The target was an RNA-binding protein from Cupriavidus.

Target sequence: MSILLLGNLDAAATDEEIGSFLVKYGLPQYTSIEHVAGDGTRPAVRLTFDTLDDDTLEKLRERIHDMFWRGHKISALVLRERFN

Starting minibinder sequence: NELKKKLEKAFEKKQKAIDKLMKEMKKAIKKHGPDNEEIEQRIHEYFEKKFDKIYEEYQKEVEKILQ

In silico complex, binder last:
């Protein structure tokens, strides 16, 4: 299981459109999506991928980080838990 | 077993095509667009159609395998 934080999204983008965008660039369909609470000026979502480990997700994150989508420069970050 | 192998090959072909095109796009951004988001966005828009075609070819291949 791995978690992707995807930020600076178009406020009008739906969960389905977000999923389709990621699949287009080679990520699997997300297992779950959670909207991150914030001030509403830079929408972000937390996406869970049950089928990916963190290292695999990191390689896929590199494809989409800083990409322009729907007029917004997307930020992407793998949320890593600290384990030895 | 044979179906799984065909689907895996189609998926890997897509991933390789995406990686190759990503390298080309990022080279173009580095060459023409550092610190200029308007140029960077235009480069992304130019390449977006090519990424769409990779995904469409993958979908067609999967449909063929599953029919």
């Amino acid at each position: 299981m791995s978690i992707l934080l995807l930020g600076n999204l178009d406020a009008a983008a739906t969960d389905e459109e977000i999923g389709s965008f990621l699949v287009k660039y080679g990520l699997p369909q997300y297992t779950s999506i959670e909207h991150v609470a914030g001030d509403g000026t830079r929408p972000a979502v937390r996406l869970t991928f049950d089928t990916l480990d963190d290292d695999t997700l990191e390689k896929l994150r590199e494809r989409i980080h800083d990409m322009f989508w729907r007029g917004h420069k997307i930020s992407a970050l793998v949320l890593r838990e600290r384990f030895n | 077993n044979e179906l799984k192998k065909k689907l895996e090959k189609a998926f890997e072909k897509k991933q390789k095509a995406i990686d190759k095109l990503m390298k080309e796009m990022k080279k173009a951004i580095k060459k023409h667009g550092p610190d200029n988001e308007e140029i960077e966005q235009r480069i992304h828009e130019y390449f977006e159609k090519k990424f769409d075609k990779i995904y469409e070819e993958y979908q067609k291949e999967v449909e063929k395998i599953l029919q």

All structures and effects on binding were computed rather than measured, and reflect how a prediction model judged each interface.

Mutant 1 carried Glu48Ser in the binder's second helix and was predicted to stabilize the complex. Glu48 had formed a salt bridge with target Lys24, whereas serine hydrogen-bonded to that lysine through both side chain and backbone. The shorter residue may have allowed a closer approach. This mutant became the working design.

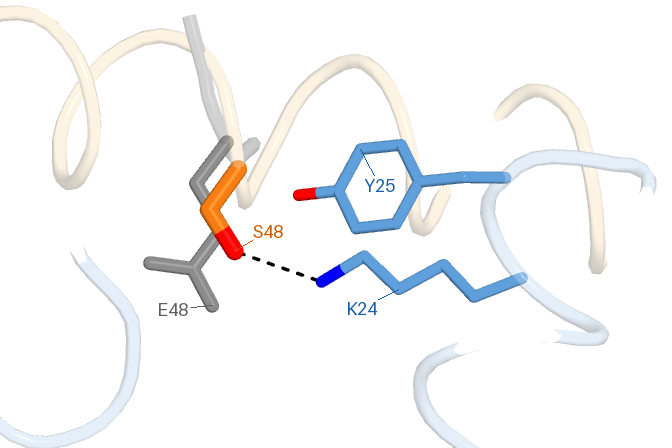
Glu48Ser beside target Lys24 and Tyr25, with the old side chain in gray, the new one in orange and target residues in blue. In every panel, a dashed line is a polar contact in that particular model; only those that persist from model to model count as bonds in the text.

Mutant 2 combined Met22Phe and Lys26Arg in the first helix, and the modelled interface deteriorated sharply. Phe22 lay against target Tyr25, Arg63 and Met67 as methionine had, and position 26 still only grazed target Glu62. However, binder Gln15 and Ile18 lost their contacts with Arg63, and binder Glu40 its salt bridge to target Lys73. The rigid ring may have displaced its neighbors, although neither substitution was tested alone.

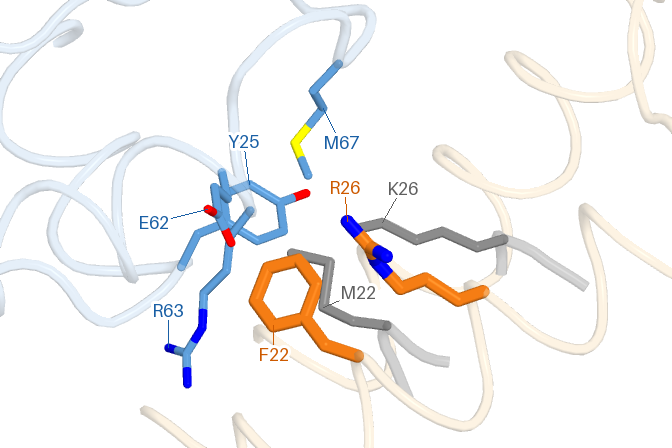
Met22Phe and Lys26Arg with target Tyr25, Glu62, Arg63 and Met67.

Glu40Asp and Phe51His, both in the second helix, made mutant 3, which was predicted to destabilize the complex severely. Glu40 had contacted target Phe68 and Lys73, and Phe51 had rested on target Tyr25. The mutant could not be placed reliably on the target, so its contacts were unknown. A shorter acid and a more polar ring were both plausible causes.

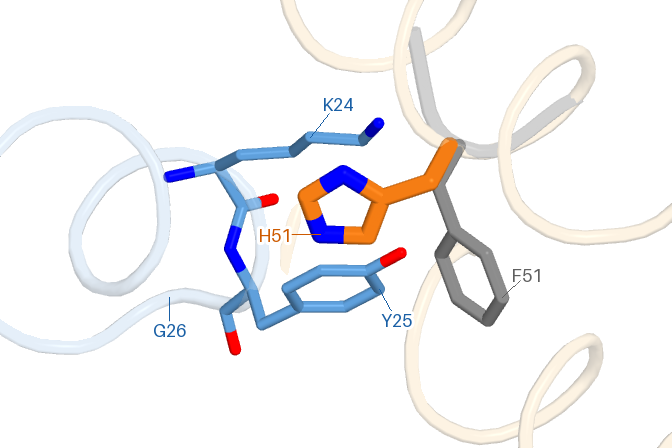
Phe51His near target Lys24, Tyr25 and Gly26, with the mutant overlaid on the earlier design's pose.

Mutant 4 paired Phe51His with Tyr55Trp, and the modelled interface deteriorated greatly. The original rings, a helical turn apart, had covered target Tyr25 and Val23, respectively. No dependable binding arrangement emerged for their replacements, suggesting that this patch was sensitive to ring polarity or size.

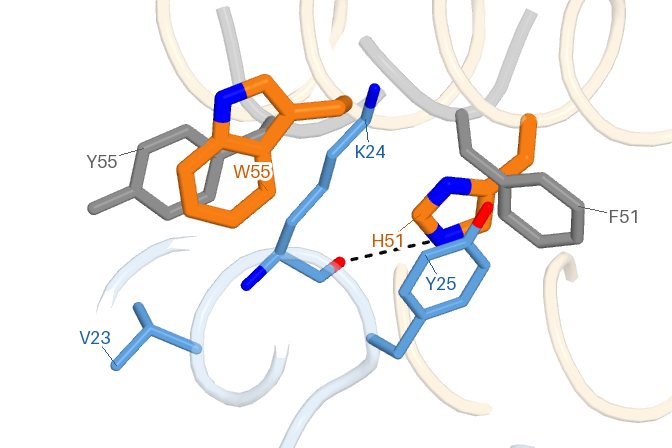
Phe51His and Tyr55Trp with target Val23, Lys24 and Tyr25.

In mutant 5, Gly33Ala in the loop and His44Gln in the second helix were predicted to stabilize the complex. Position 33 had no persistent target contact before or after. Gln44, like histidine, packed against target Met67 and Phe68 and hydrogen-bonded to the Phe68 backbone, while binder Ser48 lost its backbone bond to target Lys24. These contacts did not explain the gain. Both substitutions joined the working design.

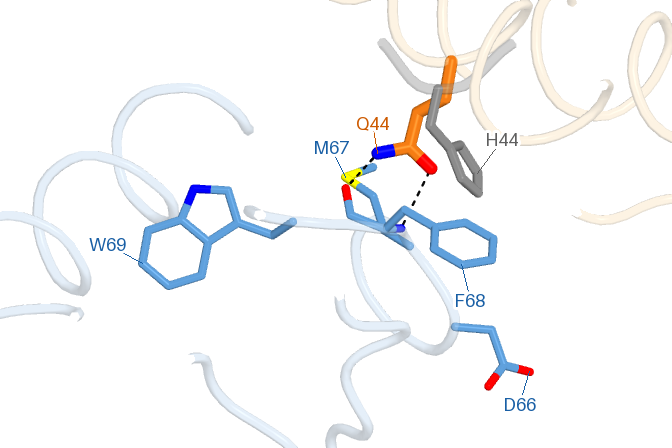
His44Gln with target Asp66, Met67, Phe68 and Trp69.

Mutant 6 introduced Glu37Asp and Gln41Glu early in the second helix, leaving the modelled interface essentially unchanged in quality. Both positions stayed against target Phe68, the shorter Asp37 kept the salt bridge to target Lys73, and binder Ser48 regained its backbone bond to target Lys24. Either acid seemed adequate at position 37, but the substitutions were not kept.

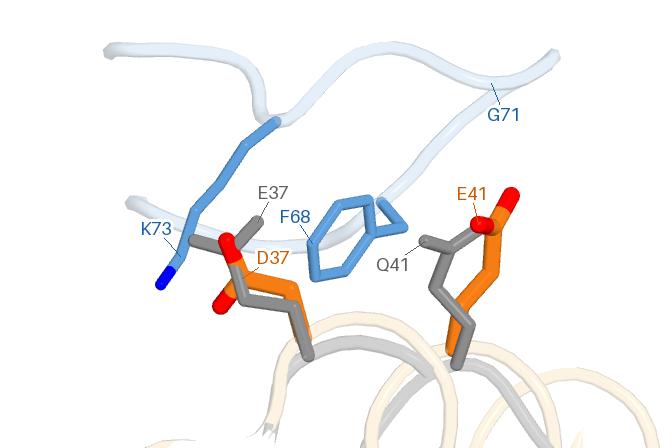
Glu37Asp and Gln41Glu with target Phe68, Gly71 and Lys73.

Mutant 7, with Gln15His in the first helix and Lys64Arg in the second, was predicted to destabilize the complex. Gln15 had packed against target Gly26 and hydrogen-bonded to its backbone. Histidine kept the packing but bonded to target Arg63 instead, possibly a poor exchange. Binder position 64 made no lasting target contact in either form.

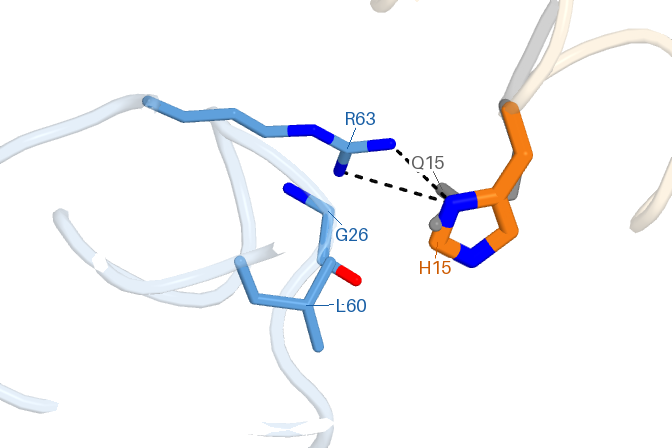
Gln15His with target Gly26, Leu60 and Arg63.

When Gln15His was combined with the loop substitution Asp35Gly in mutant 8, the modelled interface deteriorated. His15 again traded the bond to the target's Gly26 backbone for one to Arg63, and neither residue at position 35 engaged the target consistently. The repetition pointed to that trade, though a more flexible loop could have contributed.

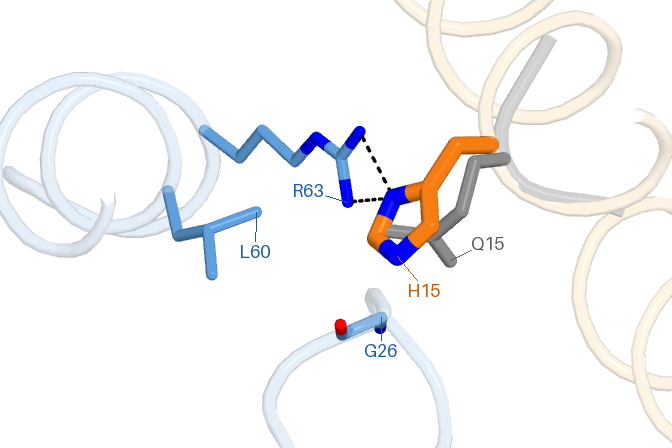
Gln15His beside target Gly26, Leu60 and Arg63.

Gln44Met and Phe51Trp, in mutant 9, were predicted to destabilize the complex strongly. The binder had no reliable placement from which to read contacts. Methionine could not reproduce a glutamine side chain's hydrogen bond to the target's Phe68 backbone, and tryptophan may have been too bulky where Phe51 had met target Tyr25.

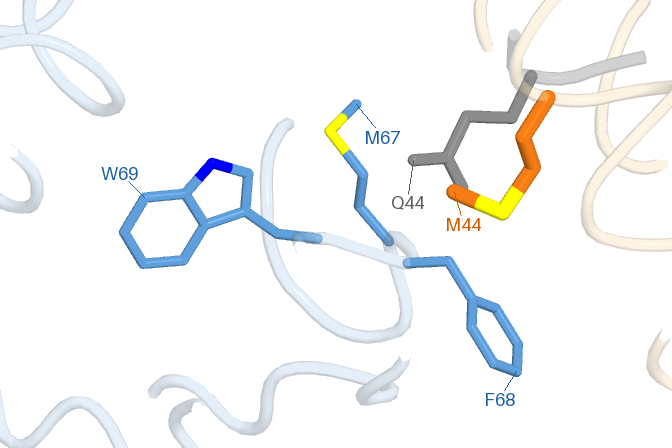
Gln44Met with target Met67, Phe68 and Trp69.

Mutant 10 carried Glu37Met and Glu40Asp, and its modelled interface deteriorated markedly. Both positions still touched target Phe68, but neither retained its salt bridge to target Lys73. Binder Gln41 and Gln44 also stopped packing against Phe68, and binder Met22 left target Met67. New contacts, from Met37 to target Gly71 and from binder Lys26 to the target's Arg63 backbone, apparently could not compensate for removing one acid and shortening the other.

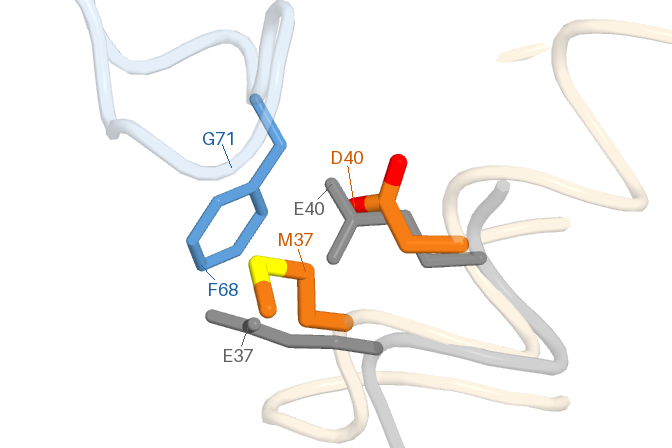
Glu37Met and Glu40Asp near target Phe68 and Gly71, with the old binder overlaid on the new pose.

Leu3Ile, Gln15His and Gln41Glu together formed mutant 11, which was predicted to destabilize the complex. Position 3 remained without steady target contacts, and Glu41 lay against target Phe68 as glutamine had. His15 once more bonded to target Arg63 at the expense of the Gly26 backbone, the likeliest source of the loss.

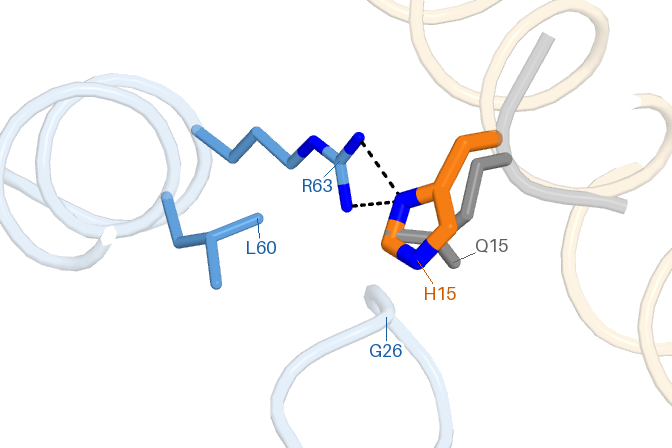
Gln15His and the target's Gly26, Leu60 and Arg63.

With Gln15Gly and Lys26Arg in mutant 12, the modelled interface deteriorated. Glycine gave up both packing and hydrogen bonding at target Gly26, making a backbone bond to target Arg63 instead. Arg26 bonded to the backbone of target Glu62 and Arg63, residues that lysine had only brushed. Losing Gly26, or placing flexible glycine in a helix, may have outweighed these additions.

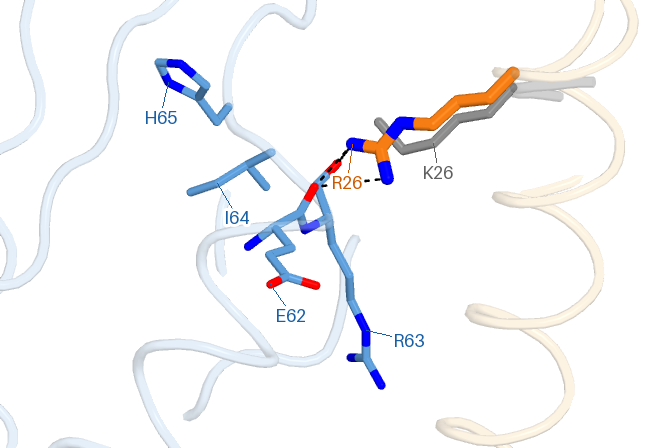
Lys26Arg with target Glu62, Arg63, Ile64 and His65.

Mutant 13 joined Glu37Met to Phe51His and was predicted to destabilize the complex greatly. Met37 kept the packing against target Phe68 but, being uncharged, lost the salt bridge to target Lys73. His51 still met target Tyr25, though with a smaller, more polar ring. Either substitution could have been responsible.

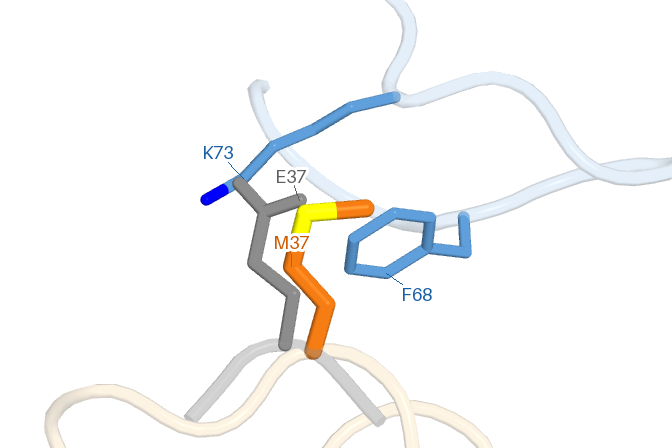
Glu37Met with target Phe68 and Lys73.

Mutant 14 placed Asp19Gln and Lys26Pro in the first helix, and the modelled interface deteriorated severely. Asp19 had formed a salt bridge with target Arg63, while Lys26 had made only glancing contact there and at target Glu62. The mutant's position on the target was uncertain. Loss of the charge pair, distortion of the helix by proline, or both could account for this.

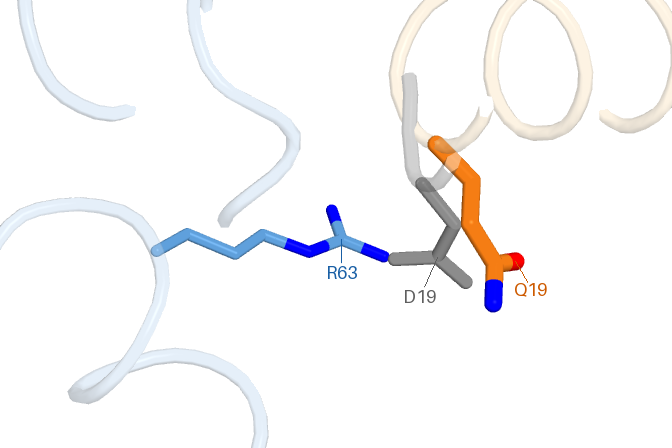
Asp19Gln beside target Arg63.

For Gln41Met and Phe51Gln, in mutant 15, the prediction was a large destabilization of the complex. Gln41 had leaned on target Phe68 and Phe51 on target Tyr25, and no trustworthy arrangement was found after their replacement. Loss of the phenyl ring fitted the earlier results at position 51, although its effect was not isolated.

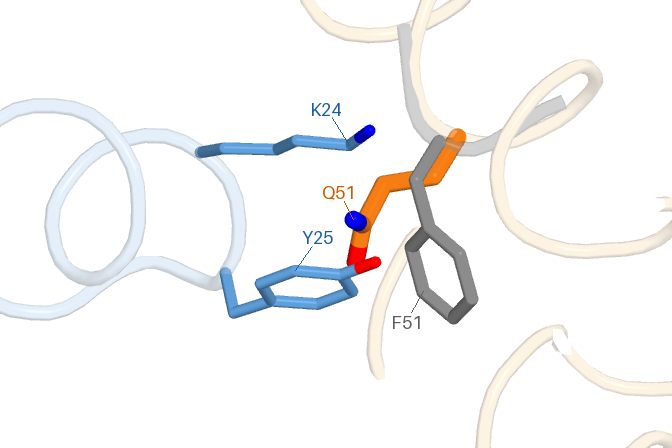
Phe51Gln near target Lys24 and Tyr25, with the mutant overlaid on the earlier design's pose.

Mutant 16 combined Lys14Trp and Gln15His in the first helix with Ile39Leu in the second, and the modelled interface improved. Lys14 had only skimmed target Val23 and Gly26, whereas tryptophan packed against Gly26. His15 now kept the bond to the Gly26 backbone while also bonding to target Arg63. Position 39 still lacked steady target contacts, and binder Ser48 recovered its backbone bond to target Lys24. The broad tryptophan ring may have helped position histidine, but the contributions could not be separated. All three substitutions were kept.

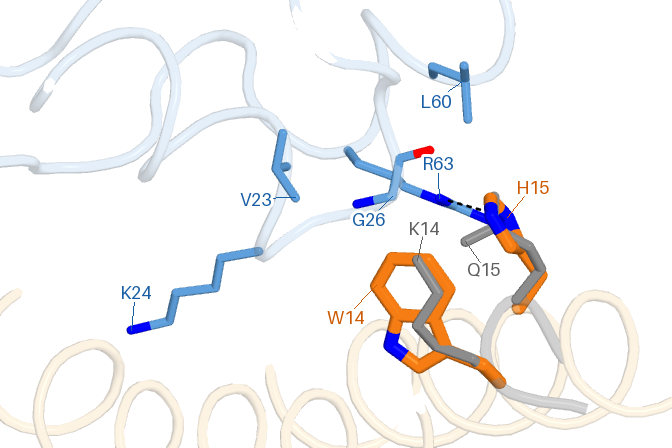
Gln15His and Lys14Trp with target Val23, Lys24, Gly26, Leu60 and Arg63.

Mutant 16 was the best design overall, with a predicted interface that was confident and far better than the starting one. It carried Lys14Trp, Gln15His, Gly33Ala, Ile39Leu, His44Gln and Glu48Ser.

Final sequence: NELKKKLEKAFEKWHKAIDKLMKEMKKAIKKHAPDNEELEQRIQEYFSKKFDKIYEEYQKEVEKILQ

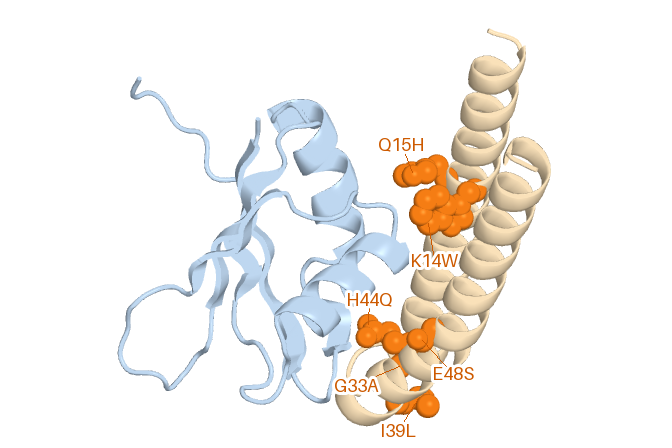
The final complex, with the target in pale blue, the binder in pale orange and side chains that differ from the start as orange spheres.

On the binder's first helix, the predictions favored a residue at position 15 that hydrogen-bonded to the target's Gly26 backbone: glutamine, or histidine when accompanied by Trp14 and Leu39. Binder Ile18 and Met22 supplied nonpolar packing around target Tyr25 and Arg63, and binder Asp19 supplied the opposing charge for that arginine.

On the second helix, they favored an acid at 37 for target Lys73, with Glu40, glutamine or glutamate at 41, and a hydrogen-bonding Gln44 around target Phe68. Small, polar Ser48 and acidic Asp52 engaged target Lys24, while Phe51 and Tyr55 covered target Val23 to Tyr25.

The predictions disfavored mutants that replaced binder Phe51, removed the charge at 19 or 37, shortened Glu40, or introduced glycine at 15, phenylalanine at 22, proline at 26 or methionine at 44. Each of those substitutions came with another, so these cautions remained inferences.